Mutational Analysis of a Nanobody Against the Spo0A C-Terminal Domain

The target is the C-terminal domain of sporulation initiation factor Spo0A from Ruminococcus.

Target sequence: MNNVVAIIVKTLLNLGIAPNTKGYHYLRDVIFMCVTSNEHITNFSKTLYAKLADKYQTSECSIERAVRHAIKSGWYRHNEELAEKIFMNTLQSTNDIPTNSVFISTVSEWIRINCADLL

Starting nanobody, numbered sequentially rather than by an antibody scheme: QVQLVESGGALVQPGGSLRLSCAASGFTFTFNIFRWYRQAPGKEREWVAGILTFADVTSYEDSVKGRFTISRDDARNTVYLQMNSLKPEDTAVYYCAKRILVFSSGPVDYWGQGTQVTVSS

Structure prediction before any mutation:
């Protein structure tokens, strides 16, 4: 297993994302695409959800709902220190549940910037 | 106050081994990225190895792979660099660094003061 996947998996688990959910697998895949892609993230919802929908043979709406459920259900289980490190410039507090877009982009950029030498 | 204190630097013969220690204090040891860098006389500081403590992920510069091992002891708040099969080109001041995690302006490291490693006959 390469370092990118290991970093993503451990990050999601420490942010409270339950590993036996569809949303966990979607988050892992979309963050992997964001971290390993040289493309700008601004169009991620349109392009990336479409790629996931094709891969998993489902709709973009189903992916978005599953991701939302995974984030919401896990948010109050997150490790506070890690959540603060990742989201300190994005949320007013870690009591604010991020949107799907904010979660994906913030985690992906944090990994790209702070873990570059480990990827 | 963040403190990183390197130790273990010494004069060793080629083919020898040495273990460097980096004692950390003034911050929570977990959920950190630690790095070893080195700087030879007249050269730019170069990255040697890194560890992400919460994922147990390690990475190494190509010239040290198979010879150097980065590790940690969470109970002692200490990061180690085990250096085997040392060569004269490994001669440098070795620095321990902790990543100060930033989002938008790129990563910044807090540096220790360094420990001298000299590999010579």
């Amino acid at each position: 297993m390469n370092n990118v996947v290991a970093i993503i998996v451990k990050t999601l688990l420490n942010l409270g994302i339950a590993p036996n959910t569809k949303g966990y697998h979607y988050l892992r895949d979309v963050i992997f695409m964001c971290v390993t892609s040289n493309e700008h993230i601004t169009n991620f919802s349109k392009t990336l959800y479409a790629k996931l929908a094709d891969k998993y043979q489902t709709s973009e709406c189903s992916i978005e709902r599953a991701v939302r459920h995974a984030i919401k259900s896990g948010w109050y289980r997150h490790n506070e220190e890690l959540a603060e490190k990742i989201f300190m410039n994005t949320l007013q507090s870690t009591n604010d549940i991020p949107t799907n877009s904010v979660f994906i982009s913030t985690v992906s950029e944090w990994i790209r910037i702070n873990c570059a030498d480990l990827l | 106050q963040v403190q990183l204190v390197e130790s273990g630097g010494a004069l060793v013969q080629p083919g020898g081994s040495l273990r460097l220690s980096c004692a950390a204090s003034g911050f929570t040891f977990t959920f950190n990225i630690f790095r070893w860098y080195r700087q030879a006389p007249g050269k730019e500081r170069e990255w040697v190895a890194g560890i992400l403590t919460f994922a147990d992920v390690t990475s190494y510069e190509d010239s040290v792979k198979g010879r150097f091992t980065i590790s940690r002891d969470d109970a002692r708040n200490t990061v180690y660099l085990q250096m085997n099969s040392l060569k004269p080109e490994d001669t440098a001041v070795y620095y321990c660094a902790k990543r100060i995690l930033v989002f938008s302006s790129g990563p910044v490291d807090y540096w220790g003061q360094g420990t001298q490693v000299t590999v010579s006959s």

All structures and binding outcomes here are predictions drawn from modelled interfaces, not measurements.

The first step is F54Y/L101S. In the starting binder, Phe54 of CDR2 rests against target Lys10, Thr11, Leu82 and Trp110, while Leu101 of CDR3 meets target Lys85, Trp110 and Asn114. The pair is predicted to be beneficial and becomes the baseline. Tyr54 leaves Trp110 but gains a hydrogen bond to Thr11, and Ser101 forms one to Trp110. Both hydroxyls plausibly satisfy polar groups that the old side chains could only cover, although their contributions cannot be separated.

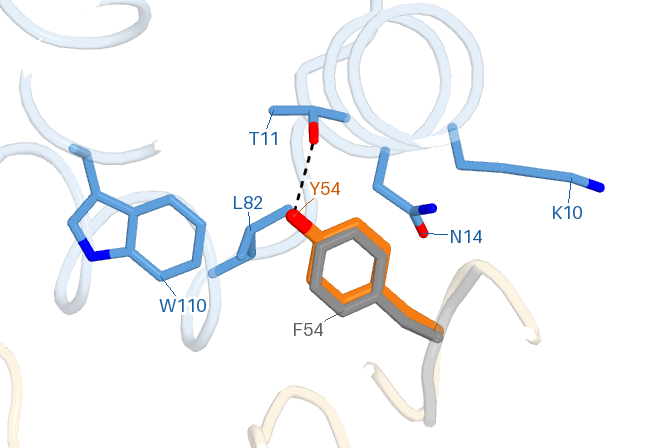
F54Y near target Lys10, Thr11 and Leu82, with the old side chain gray, the new one orange and target residues blue. Only one of the repeated predictions is pictured each time, with dashes for its possible hydrogen bonds; some don't hold up in repeat predictions, and the text doesn't count them.

The second step, I33V/Y54F, shortens CDR1 residue Ile33, which touches target Asn114 and Cys115, and removes the hydroxyl from Tyr54, the partner of target Thr11. It is predicted to be deleterious and is not kept. Val33 loses Cys115, and Phe54 exchanges Thr11 for Trp110. Looser packing or the missing hydrogen bond could account for this.

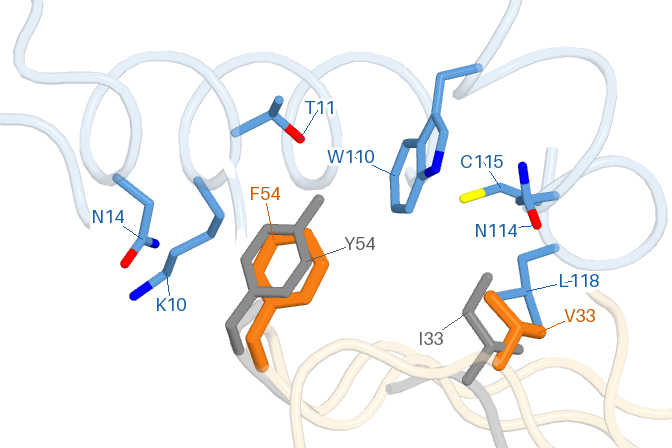
Y54F and I33V near target Thr11, Trp110, Asn114 and Cys115.

Next comes S59I/F103W. Ser59 of CDR2 hydrogen-bonds to the backbone of target Asp117 and contacts Leu118, while Phe103 of CDR3 lies against target Asn89. The predicted effect is strongly deleterious, so the baseline stands. Ile59 keeps Leu118 but cannot supply the hydrogen bond, and Trp103 spreads across target Ile86, Asn89, Thr106, Glu109 and Trp110. Binder Thr58 and Arg99 also lose hydrogen bonds, suggesting that added packing does not repay the polar losses.

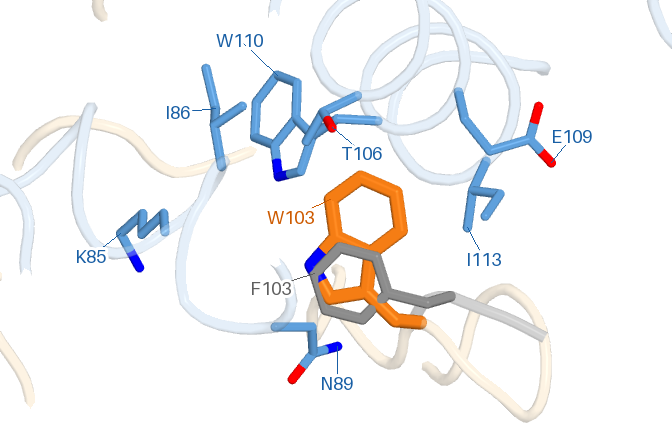
F103W among target Ile86, Asn89, Glu109 and Trp110.

Step four, R99K/F103Y, alters two CDR3 residues: Arg99, bonded to the backbone of target Asn114, and Phe103, beside target Asn89. It is predicted to be neutral and is not adopted. Both replacements only graze the target. New hydrogen bonds from binder Thr28, Arg35 and Trp47 may offset those lost along CDR3.

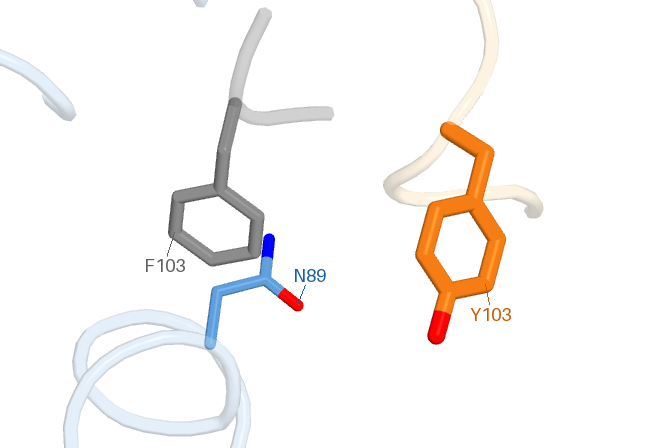
F103Y beside target Asn89, with the old binder laid onto the new pose.

In V57Y/P107L, the residues replaced are Val57 of CDR2, which sits against target Asn3 and Ile7, and Pro107 of CDR3, which just reaches target Ile113. This combination is predicted to be strongly deleterious and is discarded. No reliable binding arrangement emerges, so crowding by the tyrosine or a changed loop shape can only be conjectured.

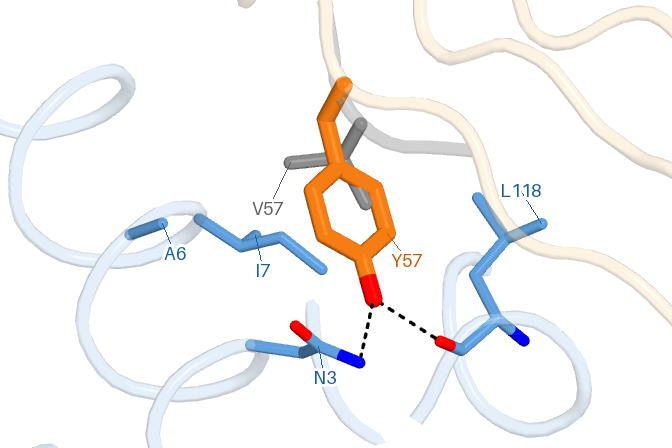
V57Y near target Asn3, Ala6 and Ile7.

Step six introduces R35K/L52R. Arg35 of CDR1 forms a salt bridge with target Asp117, and Leu52 of CDR2 contacts target Ile7. A strongly deleterious effect is predicted, leaving the baseline unchanged. The variant cannot be placed with confidence. Lysine keeps the charge but lacks arginine's reach and forked hydrogen-bonding group, and Arg52 would bring charge to a hydrophobic contact; either could be responsible.

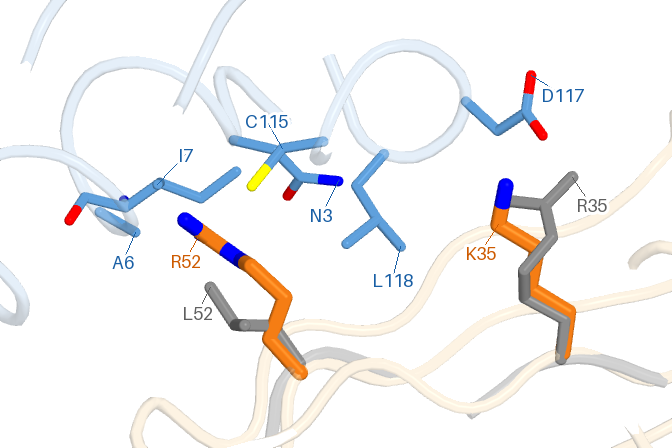
L52R and R35K near target Ile7 and Asp117, with the variant laid onto the earlier design's pose.

The seventh step, Y54V/T58Y, lies within CDR2, where Tyr54 engages target Lys10, Thr11 and Leu82 and the Thr58 backbone bonds to target Asn3. Predicted to be strongly deleterious, it is set aside. Tyr58 preserves the backbone bond, whereas Val54 merely brushes target Asn14. The vacated aromatic site is the likelier cause, though binder Phe31 also slips away from target Asn79 and Glu81.

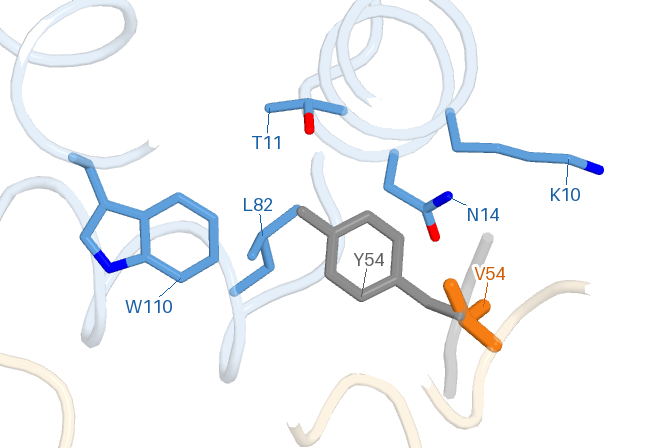
Y54V near target Lys10, Thr11, Asn14 and Leu82.

Step eight applies T28S/S101G to Thr28 of CDR1, which contacts target Glu81, and Ser101, which hydrogen-bonds to target Trp110. The change is predicted to be beneficial, and both mutations join the baseline. Ser28 now hydrogen-bonds to Glu81, while Gly101 makes no stable contact. Binder Arg35 gains a bond to the backbone of target Asn114, Arg99 switches to that residue's side chain, and framework Trp47 bonds to target Asp117. Glycine may let CDR3 settle around this network, but Ser28 could equally contribute.

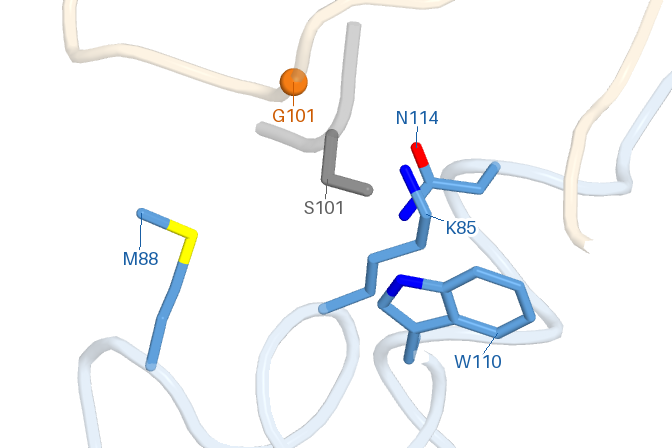
S101G near target Lys85, Trp110 and Asn114.

On this baseline, Y54F/F103Y removes the hydroxyl beside target Thr11 and adds one to Phe103, which now has no lasting target contact. The variant is predicted to be deleterious and is dropped. Phe54 retains its packing and adds target Trp110 but loses the Thr11 hydrogen bond. Because Tyr103 remains unengaged, that bond is the simplest explanation.

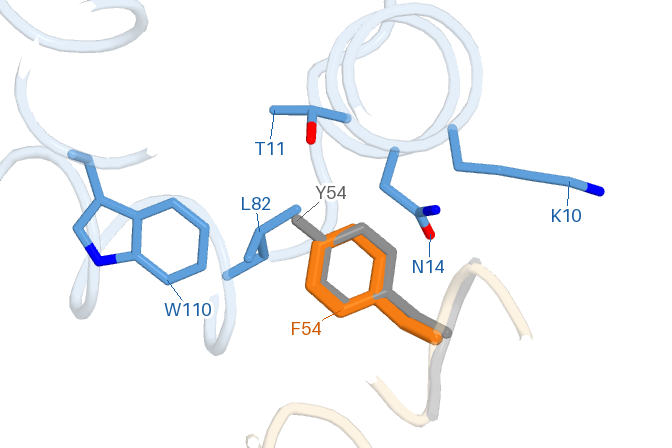
Y54F beside target Thr11, Leu82 and Trp110.

The tenth step, Y54F/V102P, couples the same change beside target Thr11 with replacement of CDR3 residue Val102, which touches target Ile113. Its predicted effect is deleterious, and the baseline is retained. Phe54 again lacks the hydrogen bond, Pro102 moves to target Met88 and Asn89, and binder Arg99 loses its bond to target Asn114. Proline may therefore add a cost by reshaping the loop.

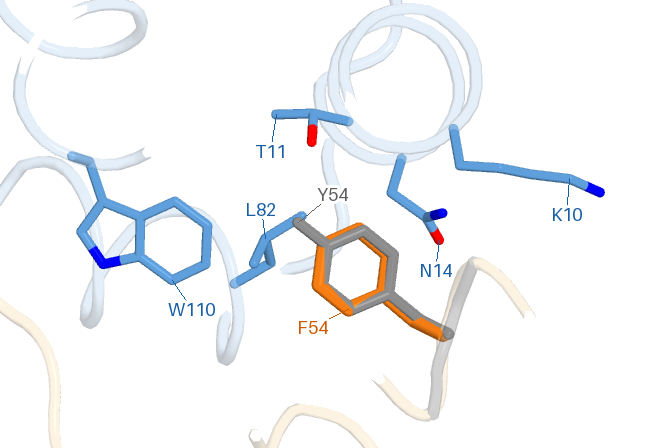
Y54F among target Lys10, Thr11 and Trp110.

I33V/V102P follows, altering Ile33, now against target Trp110 and Asn114, and Val102, against target Ile113. It is predicted to be deleterious and goes no further. Val33 contacts target Leu118 instead, and Pro102 only skims Met88, Asn89 and Ile113. With binder Tyr54 still present, poorer packing along the target helix bearing Trp110 and Asn114 is a reasonable inference.

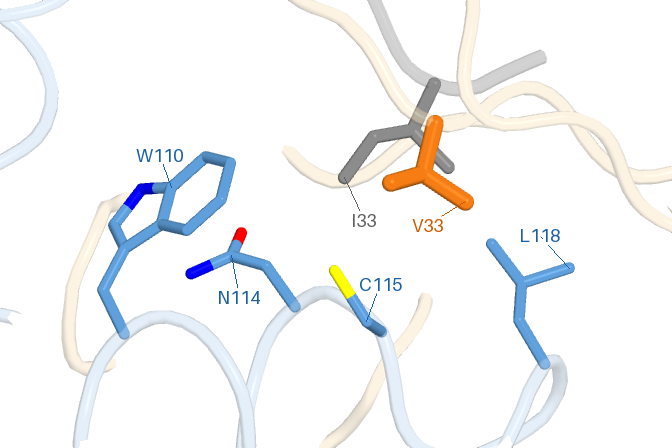
I33V near target Trp110, Asn114 and Leu118.

Step twelve is R99L/F103Y, in which Arg99 begins hydrogen-bonded to target Asn114 and Phe103 has no steady partner. The prediction is strongly deleterious, so neither mutation is kept. Leu99 disengages and the binder shifts, with Tyr103 reaching target Ile86, Trp110 and Ile113. Binder Ile33 and Arg35 also lose their hold on Asn114. Since F103Y was tolerated alongside lysine on the earlier baseline, position 99 probably favors a long, basic side chain.

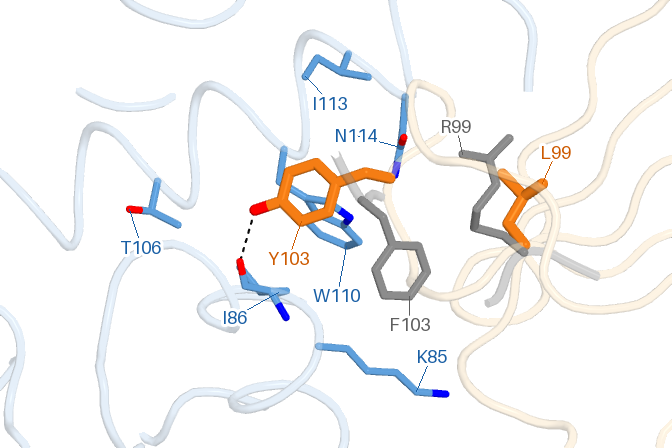
F103Y and R99L near target Ile86, Trp110 and Asn114, with the old binder laid onto the new pose.

Y54F/R99K then replaces the binder residues that hydrogen-bond to target Thr11 and Asn114, respectively. This pair is predicted to be deleterious and is rejected. Both bonds disappear, and Lys99 lies only lightly against target Ile113 and Asn114. R99K was part of a neutral step before, which points tentatively to the missing hydroxyl.

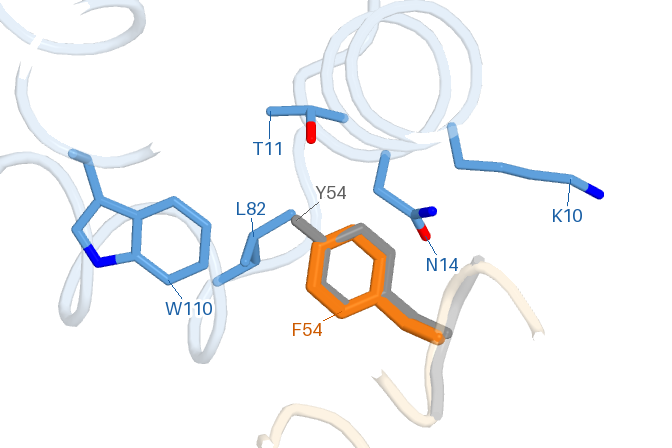
Y54F with target Thr11, Asn14 and Leu82.

In step fourteen, Y54F/V108D, the mutation beside target Thr11 accompanies one at Val108, a CDR3 residue without a stable target contact. A deleterious effect is predicted, and the baseline holds. Asp108 finds no partner either, while Phe54 packs without bonding to Thr11. The lost bond is again a likely cause, although binder Val102 also moves from target Ile113 to Lys85.

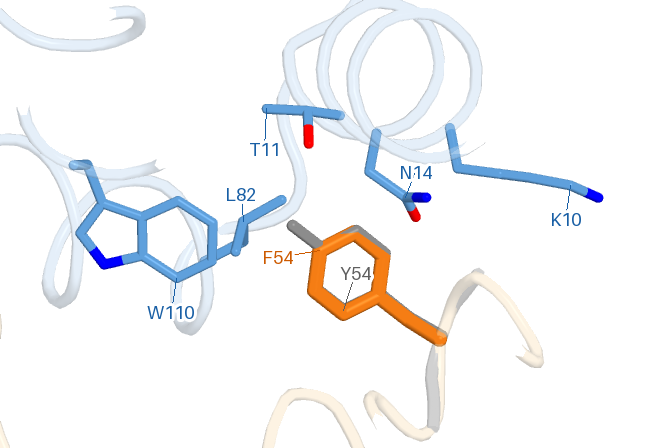
Y54F near target Lys10, Thr11 and Leu82.

Step fifteen makes N32T/I51L. Asn32 of CDR1 lies at the edge of contact with target Lys85, as does Ile51 of CDR2 with target Leu118. The pair is predicted to be neutral and is not carried forward. Thr32 has no persistent contact and Leu51 remains marginal, consistent with peripheral positions that tolerate modest changes.

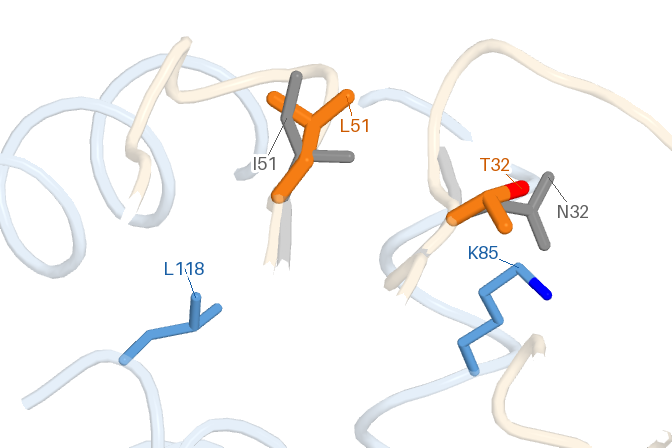
I51L and N32T with target Leu118 and Lys85.

The sixteenth step applies I33V/Y54F to the present baseline, where Ile33 meets target Trp110 and Asn114 and Tyr54 bonds to target Thr11. Here it is predicted to be strongly deleterious and is discarded. Val33 turns to target Leu118, Phe54 loses Thr11 altogether, and binder Arg99 no longer bonds to Asn114. The penalty exceeds that of step two, suggesting that the cost of a mutation depends on the surrounding sequence.

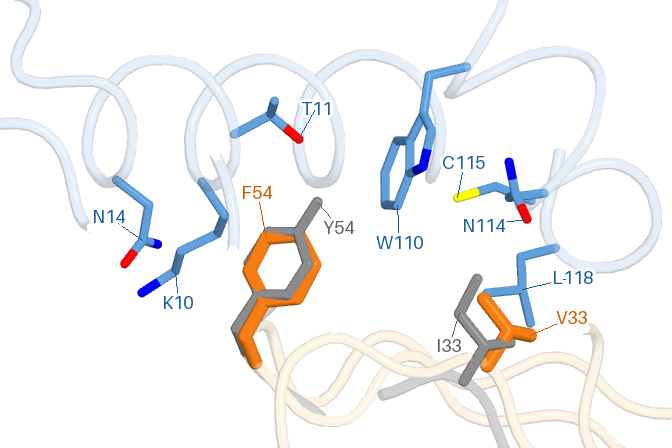
Y54F and I33V among target Thr11, Trp110, Asn114 and Leu118.

A55Y/V102I enlarges Ala55 of CDR2, which touches target Lys10, and Val102, which touches target Ile113. The predicted result is strongly deleterious, and the baseline remains. Tyr55 contacts target Ile7 and hydrogen-bonds with Lys10 and Thr11, while Ile102 moves to target Asn89. However, binder Tyr54 loses Lys10, Phe31 loses target Asn14, and Trp47 loses its bond to target Asp117. The new contacts apparently displace more useful ones.

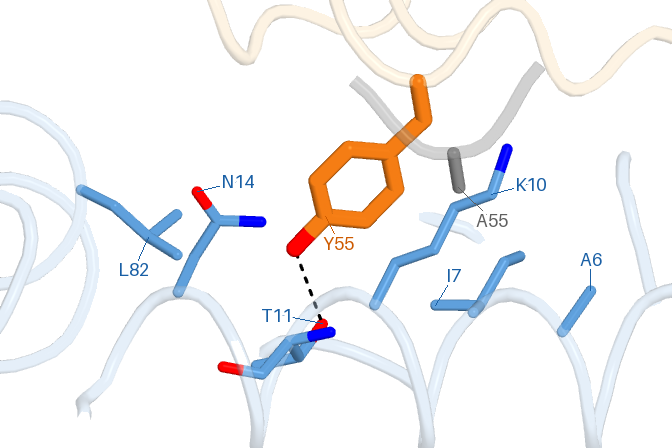
A55Y beside target Ile7, Lys10 and Thr11.

Step eighteen, R35K/S59L, changes two partners of target Asp117. Arg35 forms the salt bridge and also bonds to the target Asn114 backbone, while Ser59 bonds to the Asp117 backbone. The pair is predicted to be strongly deleterious and is not retained. No dependable pose is available to explain this, but steps three and six also suggest that this polar cluster tolerates little change.

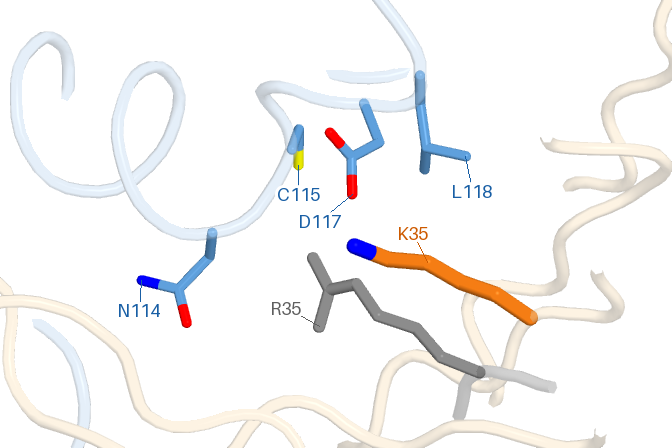
R35K near target Asn114 and Asp117.

The best design is therefore the baseline from step eight, carrying T28S/F54Y/L101G relative to the start. It is predicted to bind far better than the starting nanobody, with moderate confidence in the modelled interface.

Final sequence: QVQLVESGGALVQPGGSLRLSCAASGFSFTFNIFRWYRQAPGKEREWVAGILTYADVTSYEDSVKGRFTISRDDARNTVYLQMNSLKPEDTAVYYCAKRIGVFSSGPVDYWGQGTQVTVSS

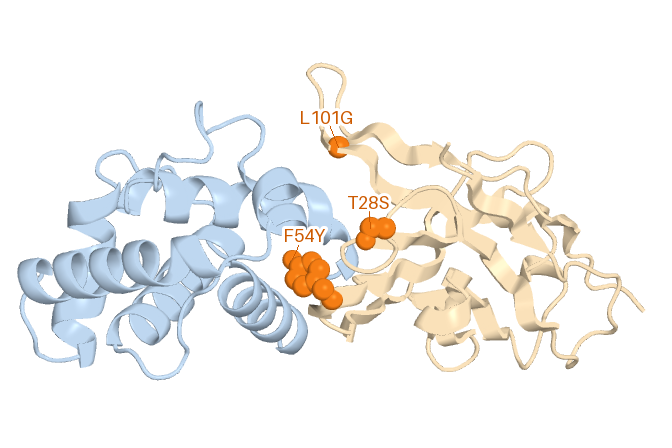
The final complex, with the target pale blue, the binder pale orange and side chains that differ from the start as orange spheres.

The predictions favor a binder that combines close packing with well-placed hydrogen bonds. Position 54 prefers tyrosine, whose ring lies against target Lys10 and Leu82 and whose hydroxyl can reach Thr11; every step replacing it is predicted to be deleterious, although none changes it alone. Around target Asn114 and Asp117, the favored binder arrangement is arginine at 35, tryptophan at 47, serine at 59 and a long basic residue at 99. Binder Phe31, Ile33, Leu52, Val57 and Val102 supply the hydrophobic packing, though Phe31, like Trp47, is never varied. Serine at 28, facing target Glu81, and glycine at 101 are favored as a pair.

The predictions disfavor combinations that shorten binder Ile33, put charge at 52, place bulky rings at 55 or 57, introduce proline at 102, or make 59 or 99 hydrophobic. On this surface, a larger side chain with new contacts is not expected to help if it unsettles the existing polar network.